# Reading the Acidic Rim: Mutations Around a Tryptophan on a ParB/Sulfiredoxin Domain

One tryptophan dominates this binding site. It sits in a loop, and all three helices of the small binder discussed here reach it. The target is a ParB/Sulfiredoxin domain-containing protein from Pseudomonadota, and the binder is an 82-residue minibinder. Every structure and every outcome below is computed; nothing has been measured in a laboratory.

Target sequence: MQTISSQHFLDDDIVAAKLAAQDFEVSVSPEFEFDGQVIRVVLDGHHSLAAAKLAGVEPEWVTADATKNDTVALLERGDIETFLEATWGDGDYYNVDTKECVW

Starting binder: QDRALEEILYRLYLGFKEKHELKLRREEQQASGLASPEERAAVQRRIDSVKATLIRLFREARARDPKYTFIDLKKIFKKLFQ

Predicted starting complex, target first:
């Protein structure tokens, strides 16, 4: 299973604030299979993820609930292409652990 | 040849080029520290607007030729602006 993000730009001041507050909560999608891989997408908390990496700690992963998130509901219906469009940030999807570009 | 599809692909190219240029400007603003919060927000709004246009164009391309998926088109235009 890979955790991926398509958000590359981060505000350095916000990352520093998250680190100082030790706010490492990261929202992710449920796992799904796409292109022969099992993945989950970072939905929110990109600055907290960067802060956790600076601190050398594991983020607090929170899986988003499809019943309260219309974007995650797309995955539940099997509409993966629309889900990826809706979660597309500012660049290529990459593995947040390895930094390798996935798409 | 489908001229409408060719026009959509050209507009995708222009959108990716503009998005790339805007992202470079955003990086420059952060590095300099000279841009006001309003100026930084304006660049971000333009990036978001171009992204919305690109998503609409992806859907239009797929409607004309179902083999043009969001991921495949993004891969094509990513290589052009590396």

The tryptophan is the target's W88. Around it lies a strongly acidic rim: D90 and D92 in the same loop, and E81 and E85 on a neighboring helix. Less polar ground lies close by at F34, L84 and W103. The starting binder answers with lysines and arginines for the acids, and with nonpolar side chains such as F16, L54, I55 and F70 for the tryptophan and its surroundings.

Each trial below mutates the incumbent, the best design so far. A mutation is carried forward only if its trial ranks better.

## Trial 1: K23Y and K51D

Together, K23Y on the binder's helix 1 and K51D on helix 2 are predicted to weaken binding, so the starting design remains the incumbent. In that design, the K23 side chain hydrogen-bonds to the backbone of target D90, while K51 does the same at W88 and also lies against its ring. The model finds no reliable placement for the double mutant. Putting a negative aspartate near an acidic rim is a likely problem, though the pair can't be separated.

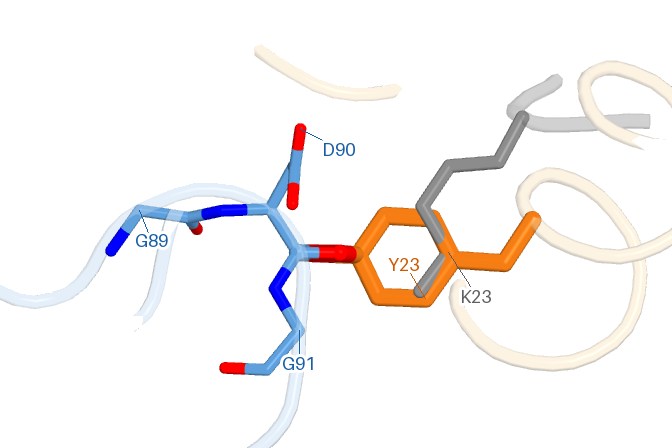
Binder mutation K23Y beside target residues G89, D90 and G91, with the old side chain in gray, the new one in orange and the target in blue. Each close-up shows one of several predicted models, with close polar atoms joined by dashes; a bond that most other predictions lack is treated as absent in the text.

## Trial 2: L34T and K75S

The calculation sees almost no difference when L34T, in a binder loop, is combined with K75S on helix 3. The incumbent stays. L34 has no steady contact with the target before or after. K75 rests against target W103, and the shorter serine gives that up. The unchanged ranking suggests that this contact contributes little here.

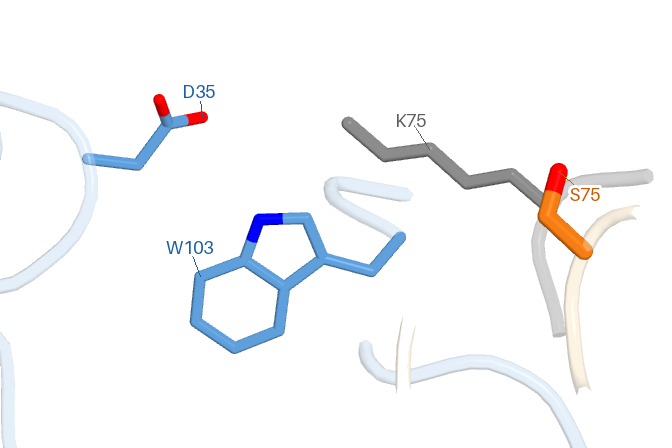
Binder mutation K75S near target residues D35 and W103.

## Trial 3: E27I and Q30K

The pair E27I and Q30K, both on helix 1, ranks worse, and the incumbent is kept. E27 makes no steady contact with the target. Q30 touches target F9, and its side chain hydrogen-bonds to the backbone of L10. With both mutations in place, the predicted pose is too uncertain to interpret, so the contacts can't say which change matters.

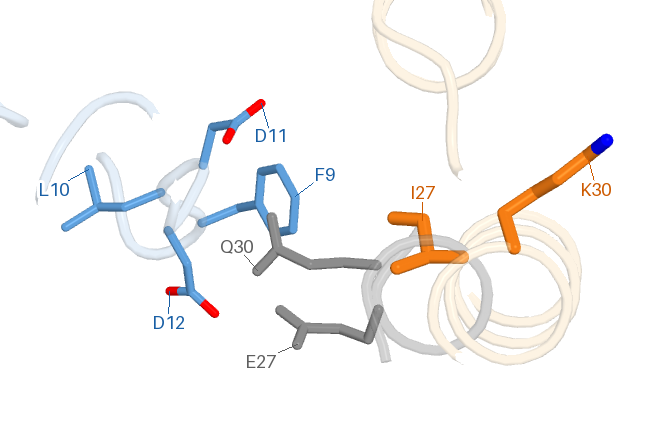
Binder mutations Q30K and E27I, laid onto the earlier design's pose, near target residues F9, L10, D11 and D12.

## Trial 4: K75Y

On its own, K75Y on helix 3 leaves the predicted ranking essentially level, and the incumbent stands. The lysine's contact with target W103 is lost, and tyrosine makes no steady replacement despite its aromatic ring. Like K75S in trial 2, this points to a tolerant position.

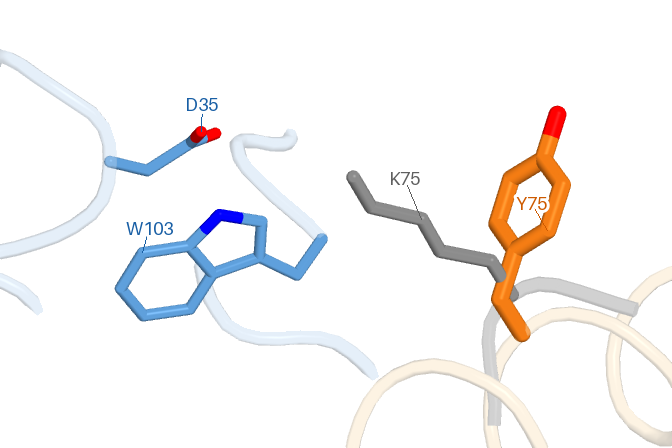
Binder mutation K75Y near target residues D35 and W103.

## Trial 5: K19R and A41R

K19R on helix 1 and A41R on helix 2 are favored by the calculation as a pair, and both are carried into a new incumbent. K19 touches target D90 and hydrogen-bonds to its backbone. R19 instead lies against W88 and G91, hydrogen-bonds to the backbone of G91 and forms a salt bridge with D92. Arginine's larger charged group may suit this acidic loop. R41 makes no steady target contact, but the trial doesn't isolate either mutation.

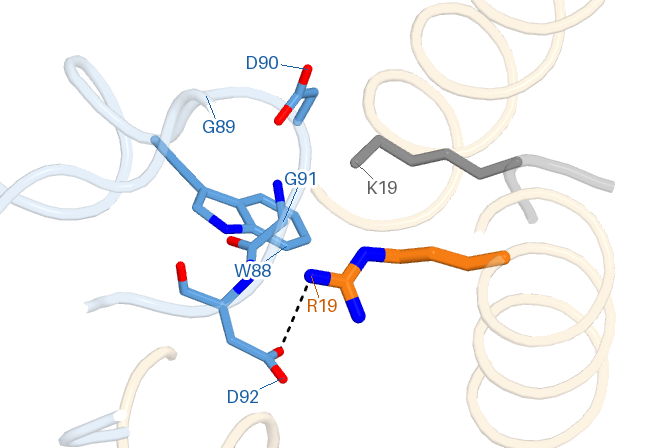
Binder mutation K19R among target residues W88, G89, D90, G91 and D92.

## Trial 6: I55R and I71F

Combining I55R on helix 2 with I71F on helix 3 is predicted to weaken binding severely. The incumbent is retained. I55 packs against target E85 and W88. I71 sits against F34, E81 and L84, and its backbone hydrogen-bonds to E81. No dependable pose emerges for the double mutant. A charged arginine may fit poorly where isoleucine meets the tryptophan, but the larger phenylalanine could also contribute.

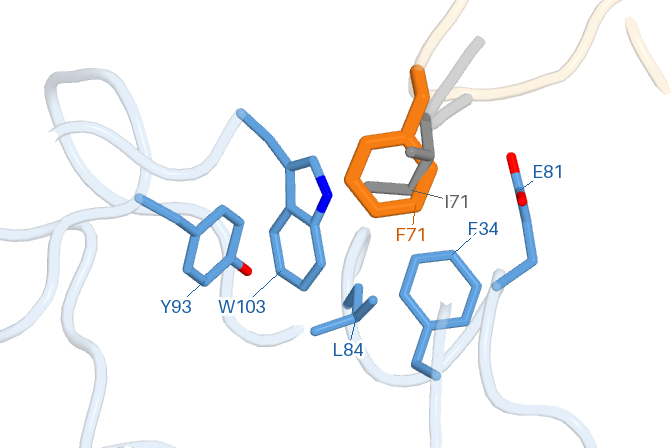
Binder mutation I71F near target residues F34, E81, L84, Y93 and W103.

## Trial 7: I71P and K74M

I71P and K74M, close together on helix 3, rank worse as a pair, leaving the incumbent in place. P71 still touches target F34 and E81 but no longer L84, and the backbone hydrogen bonds from positions 70 and 71 to E81 disappear. M74 keeps the contact with W88 but loses the lysine's salt bridge with D92 and its hydrogen bond to the backbone of W103. Methionine's lack of charge plausibly costs something beside D92, but proline's share is unknown.

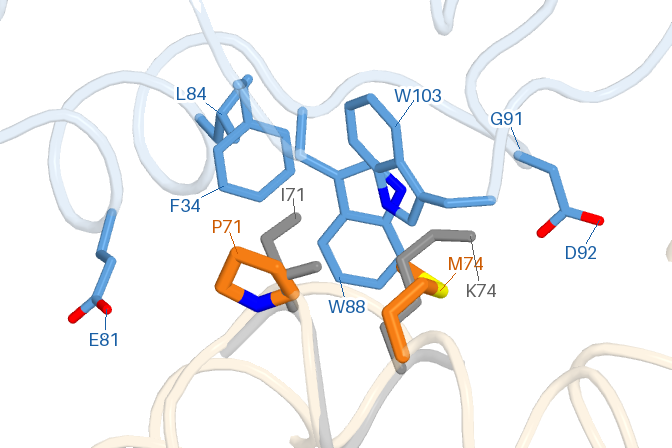
Binder mutations I71P and K74M near target residues F34, E81, L84, W88, G91, D92 and W103.

## Trial 8: I47F and F70Y

With I47F on helix 2 and F70Y on helix 3, the design ranks far worse, so neither is carried forward. I47 touches target D90. F70 packs against L84, E85 and W88, and its backbone hydrogen-bonds to E81. The mutant's pose isn't predicted reliably. Both mutations add bulk, which may be hard to fit, and this trial alone can't say which does the damage.

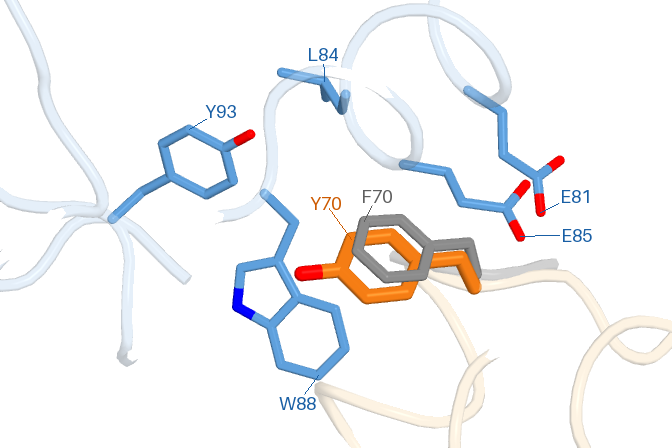
Binder mutation F70Y near target residues E81, L84, E85, W88 and Y93.

## Trial 9: I47S

I47S, alone on helix 2, comes out about even with the incumbent, which is therefore kept. The small serine only grazes target D90, where isoleucine had made fuller contact. Nearby, R19 shifts: it gives up G91 and its salt bridge with D92, and gains contact with D90 and a hydrogen bond to the backbone of G89. That rearrangement may offset the smaller side chain.

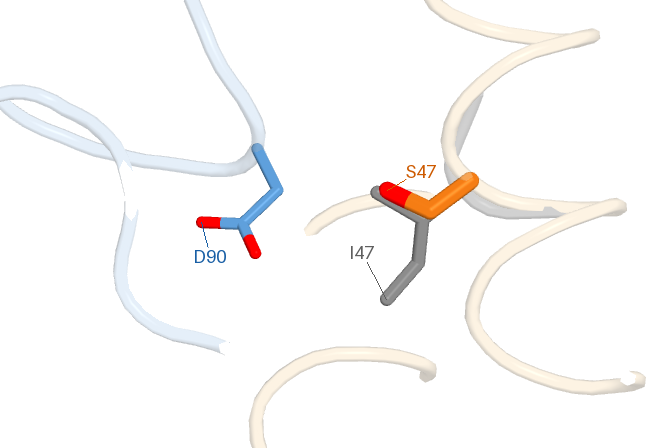
Binder mutation I47S beside target residue D90.

## Trial 10: F70Y

By itself, F70Y on helix 3 is strongly disfavored by the calculation, and the incumbent holds. Phenylalanine's contacts with target L84, E85 and W88 give way to a pose too uncertain to read. Tyrosine differs only by a hydroxyl group, so added polarity in a largely nonpolar contact is a reasonable suspect. This mutation is enough to produce a large predicted loss without I47F.

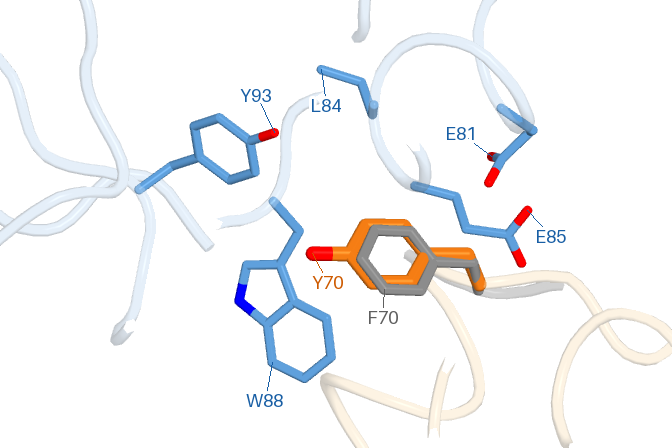
Binder mutation F70Y, made alone, near target residues E81, L84, E85, W88 and Y93.

## Trial 11: F70M

At the same position, F70M gives no clear change in predicted binding, and the incumbent remains. M70 keeps the contacts with target L84, E85 and W88, although the backbone hydrogen bond to E81 is lost. Methionine is nonpolar like phenylalanine, which may be why it is tolerated where tyrosine is not. An aromatic ring doesn't appear essential here.

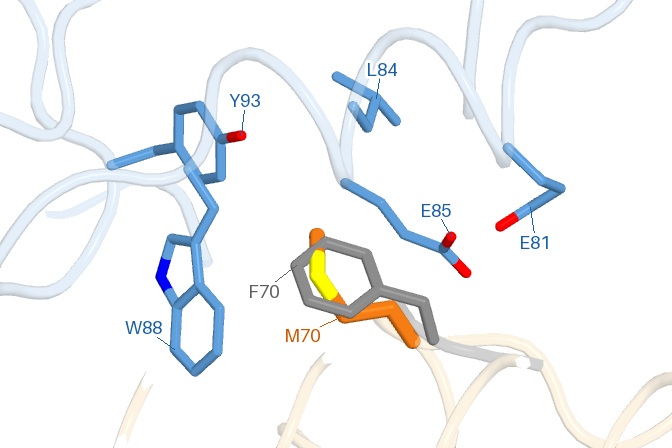
Binder mutation F70M near target residues E81, L84, E85, W88 and Y93.

## Trial 12: Q44L and I71L

The calculation disfavors Q44L on helix 2 together with I71L on helix 3, and the incumbent is unchanged. Q44 touches target F9 and hydrogen-bonds to D90; I71 packs against F34, E81 and L84. The pair has no trustworthy pose. Leucine at position 44 can't form the glutamine's side-chain hydrogen bond, a possible cause, but I71L may matter too.

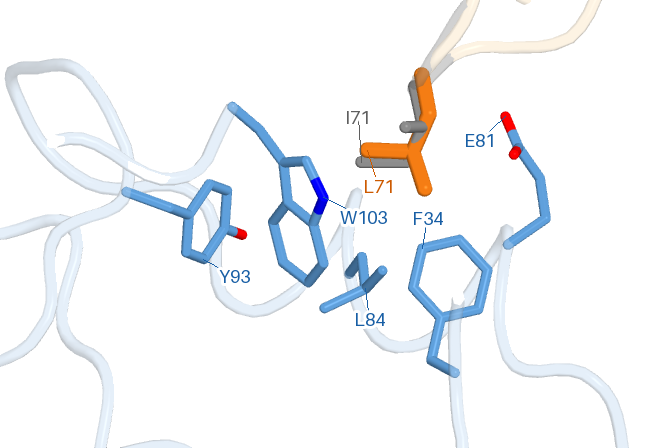
Binder mutation I71L near target residues F34, E81, L84, Y93 and W103.

## Trial 13: R26Q and I71N

R26Q on helix 1 and I71N on helix 3 produce a large predicted loss of binding together. The incumbent stays. R26 forms a salt bridge with target D90, which a neutral glutamine can't replace. I71 meets the nonpolar side chains of F34 and L84, a poor match for polar asparagine. With no clear pose for the mutant, the mismatch at position 71 is only a plausible reason, and the loss can't be divided between the two.

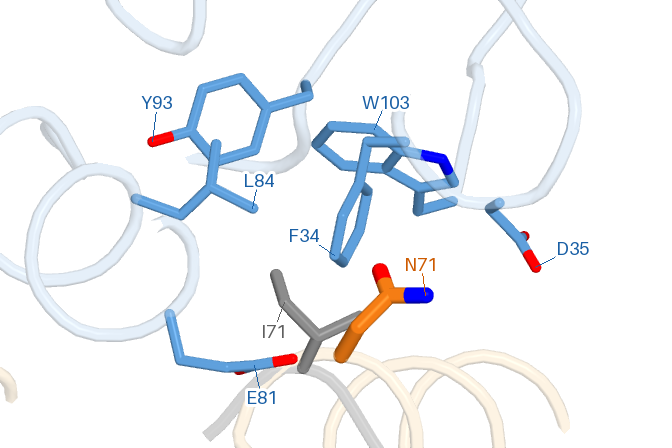
Binder mutation I71N near target residues F34, D35, E81, L84, Y93 and W103.

## Trial 14: T69P and K74Q

T69P, in the loop before helix 3, and K74Q, on that helix, leave the ranking roughly where it was, so they are not adopted. P69 only skims target E81. Q74 still touches W88 but loses contact with Y93, the salt bridge with D92 and the hydrogen bond to the backbone of W103. Binder K78 gains a salt bridge with D92, perhaps compensating for the lost charge.

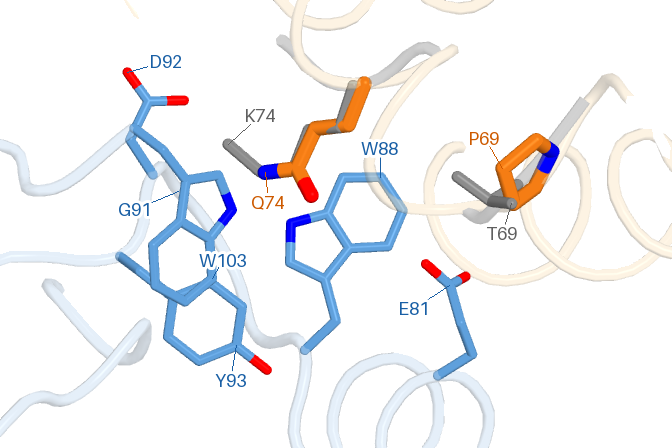
Binder mutations K74Q and T69P near target residues E81, W88, G91, D92, Y93 and W103.

## Trial 15: I55M and R62L

I55M and R62L, both on helix 2, are predicted to weaken binding in combination, and the incumbent is kept. I55 packs against target E85 and W88, while R62 forms a salt bridge with E85. The model doesn't place the double mutant with confidence. Losing a positive charge opposite a glutamate is one likely cost, but I55M isn't cleared of blame.

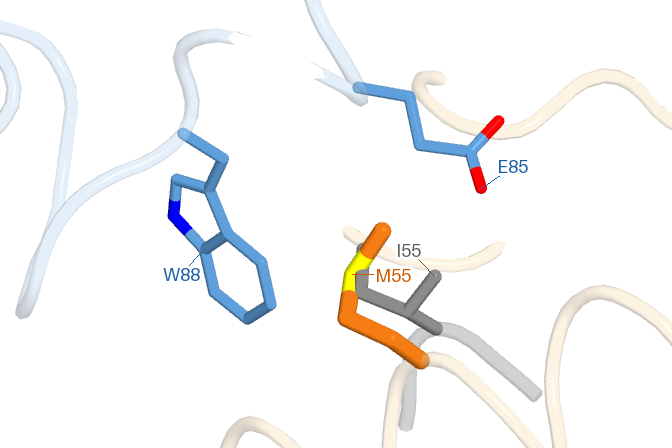
Binder mutation I55M near target residues E85 and W88.

## Trial 16: E6R and K75S

E6R on helix 1 and K75S on helix 3 make no appreciable difference to the ranking, and the incumbent stays. Position 6 has no steady target contact with either residue. S75 loses both the lysine's salt bridge with target D35 and its contact with W103. As in trial 2, serine at position 75 appears in a pair that costs nothing noticeable, so these contacts may be dispensable.

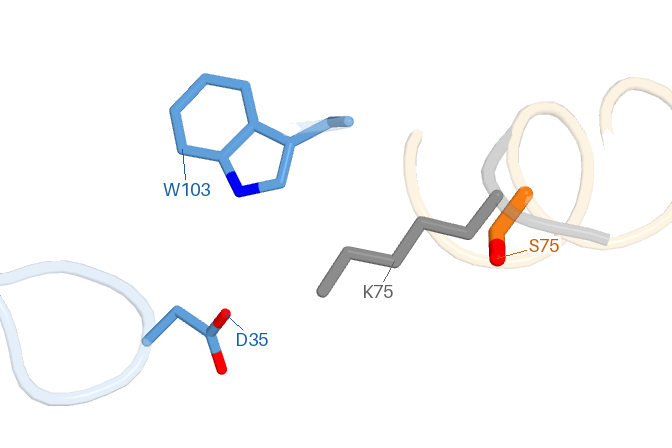
Binder mutation K75S, made alongside E6R, near target residues D35 and W103.

## Trial 17: F58M and I76E

F58M on helix 2 and I76E on helix 3 are predicted to strengthen binding by a large margin, and the pair becomes part of the new incumbent. F58 makes only marginal contact with target E85 and W88, whereas M58 settles against W88. Methionine's flexible, nonpolar chain may suit the tryptophan. Position 76 has no steady target contact before or after, but the gain can't be assigned to one mutation.

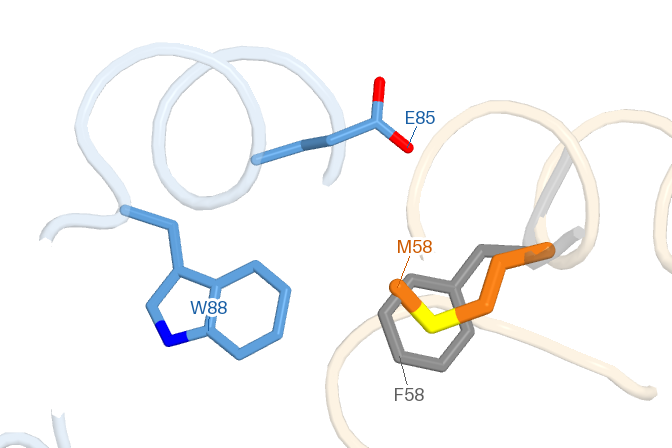
Binder mutation F58M near target residues E85 and W88.

## Trial 18: K23R

K23R, a single mutation on helix 1, ranks worse, so lysine stays in the incumbent. R23 keeps the salt bridge with target D92. Elsewhere, F16 loses its contact with W88, and R19 moves from D90 and the backbone of G89 toward G91. The larger arginine may crowd its neighbors, though the contacts don't settle the matter.

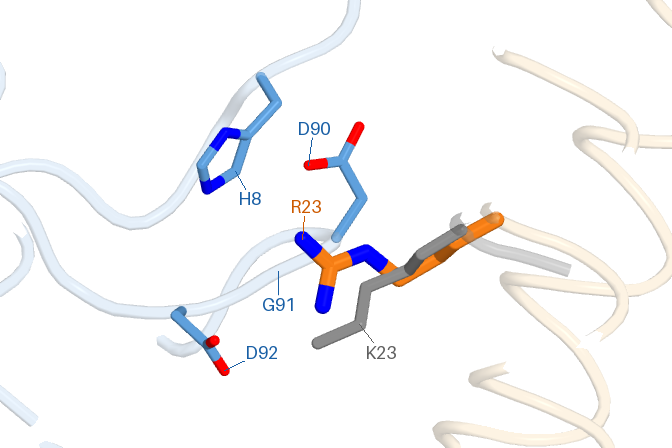
Binder mutation K23R near target residues H8, D90, G91 and D92.

## Trial 19: K78F

K78F, alone near the end of helix 3, is strongly favored by the calculation and joins the incumbent. K78 touches target D92 and W103, with a salt bridge to D92 and a hydrogen bond to the backbone of W103. F78 gives up both polar interactions but contacts D92, C101, V102 and W103. A nonpolar aromatic ring plausibly suits V102 and W103 better than a charged chain does.

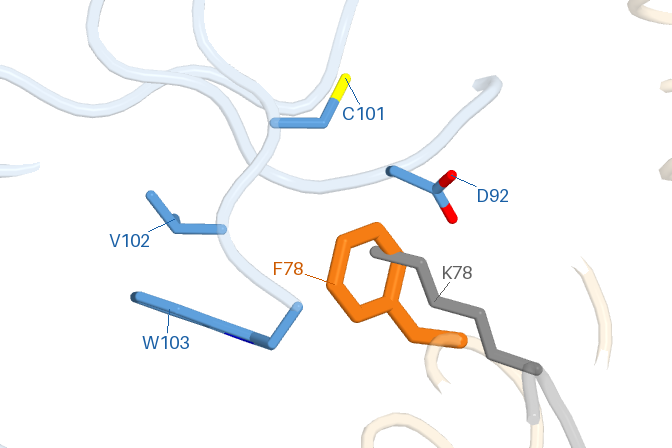
Binder mutation K78F among target residues D92, C101, V102 and W103.

## The best design overall

The incumbent after trial 19 is the best of the run, and its ranking is far better than the starting design's. It carries K19R, A41R, F58M, I76E and K78F.

Final binder: QDRALEEILYRLYLGFKERHELKLRREEQQASGLASPEERRAVQRRIDSVKATLIRLMREARARDPKYTFIDLKKEFFKLFQ

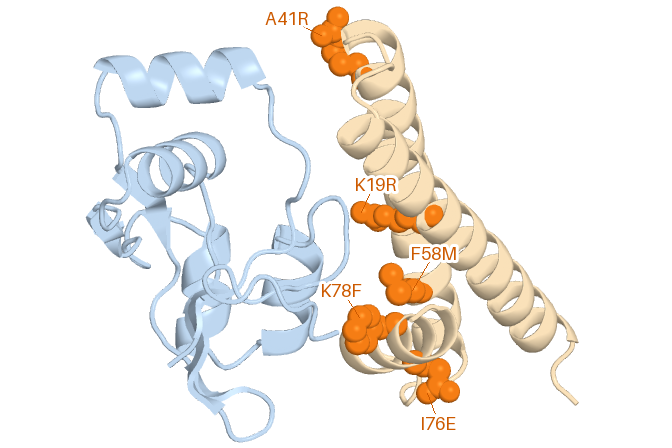
The whole final complex, with the target in pale blue, the binder in pale orange and the side chains that differ from the start as orange spheres.

## What this target wants from a binder

The predictions favor a nonpolar center with positive charge around it. Target W88 anchors that center, met in the final model by F16, L54, I55 and F70 from three helices. At position 70, the calculation accepts phenylalanine or methionine but strongly disfavors tyrosine, so an added hydroxyl is best avoided. Isoleucine at position 71 faces F34, I80 and L84; phenylalanine, proline, leucine and asparagine all appear in lower-ranked designs, but always with a second mutation, so the case for isoleucine is suggestive.

For the acidic rim, the final model uses R19, K23, R26 and K74 around D90 and D92, and R59 and R62 near E85 and E81. Positive charge suits these places, but its exact form matters: lysine outranks arginine at position 23, while arginine at position 19 is supported only alongside A41R. Losing charge at 26 or 62 coincides with worse rankings, again only in pairs. Position 74 is more forgiving, since glutamine there, paired with T69P, costs little.

Charge isn't the answer everywhere near an acid. At position 78, beside D92, V102 and W103, the predictions clearly favor phenylalanine over lysine. Positions 47 and 75 tolerate small replacements, making them less critical. The gain from F58M and I76E is large but shared, so those two are best treated as a pair until each is tested alone.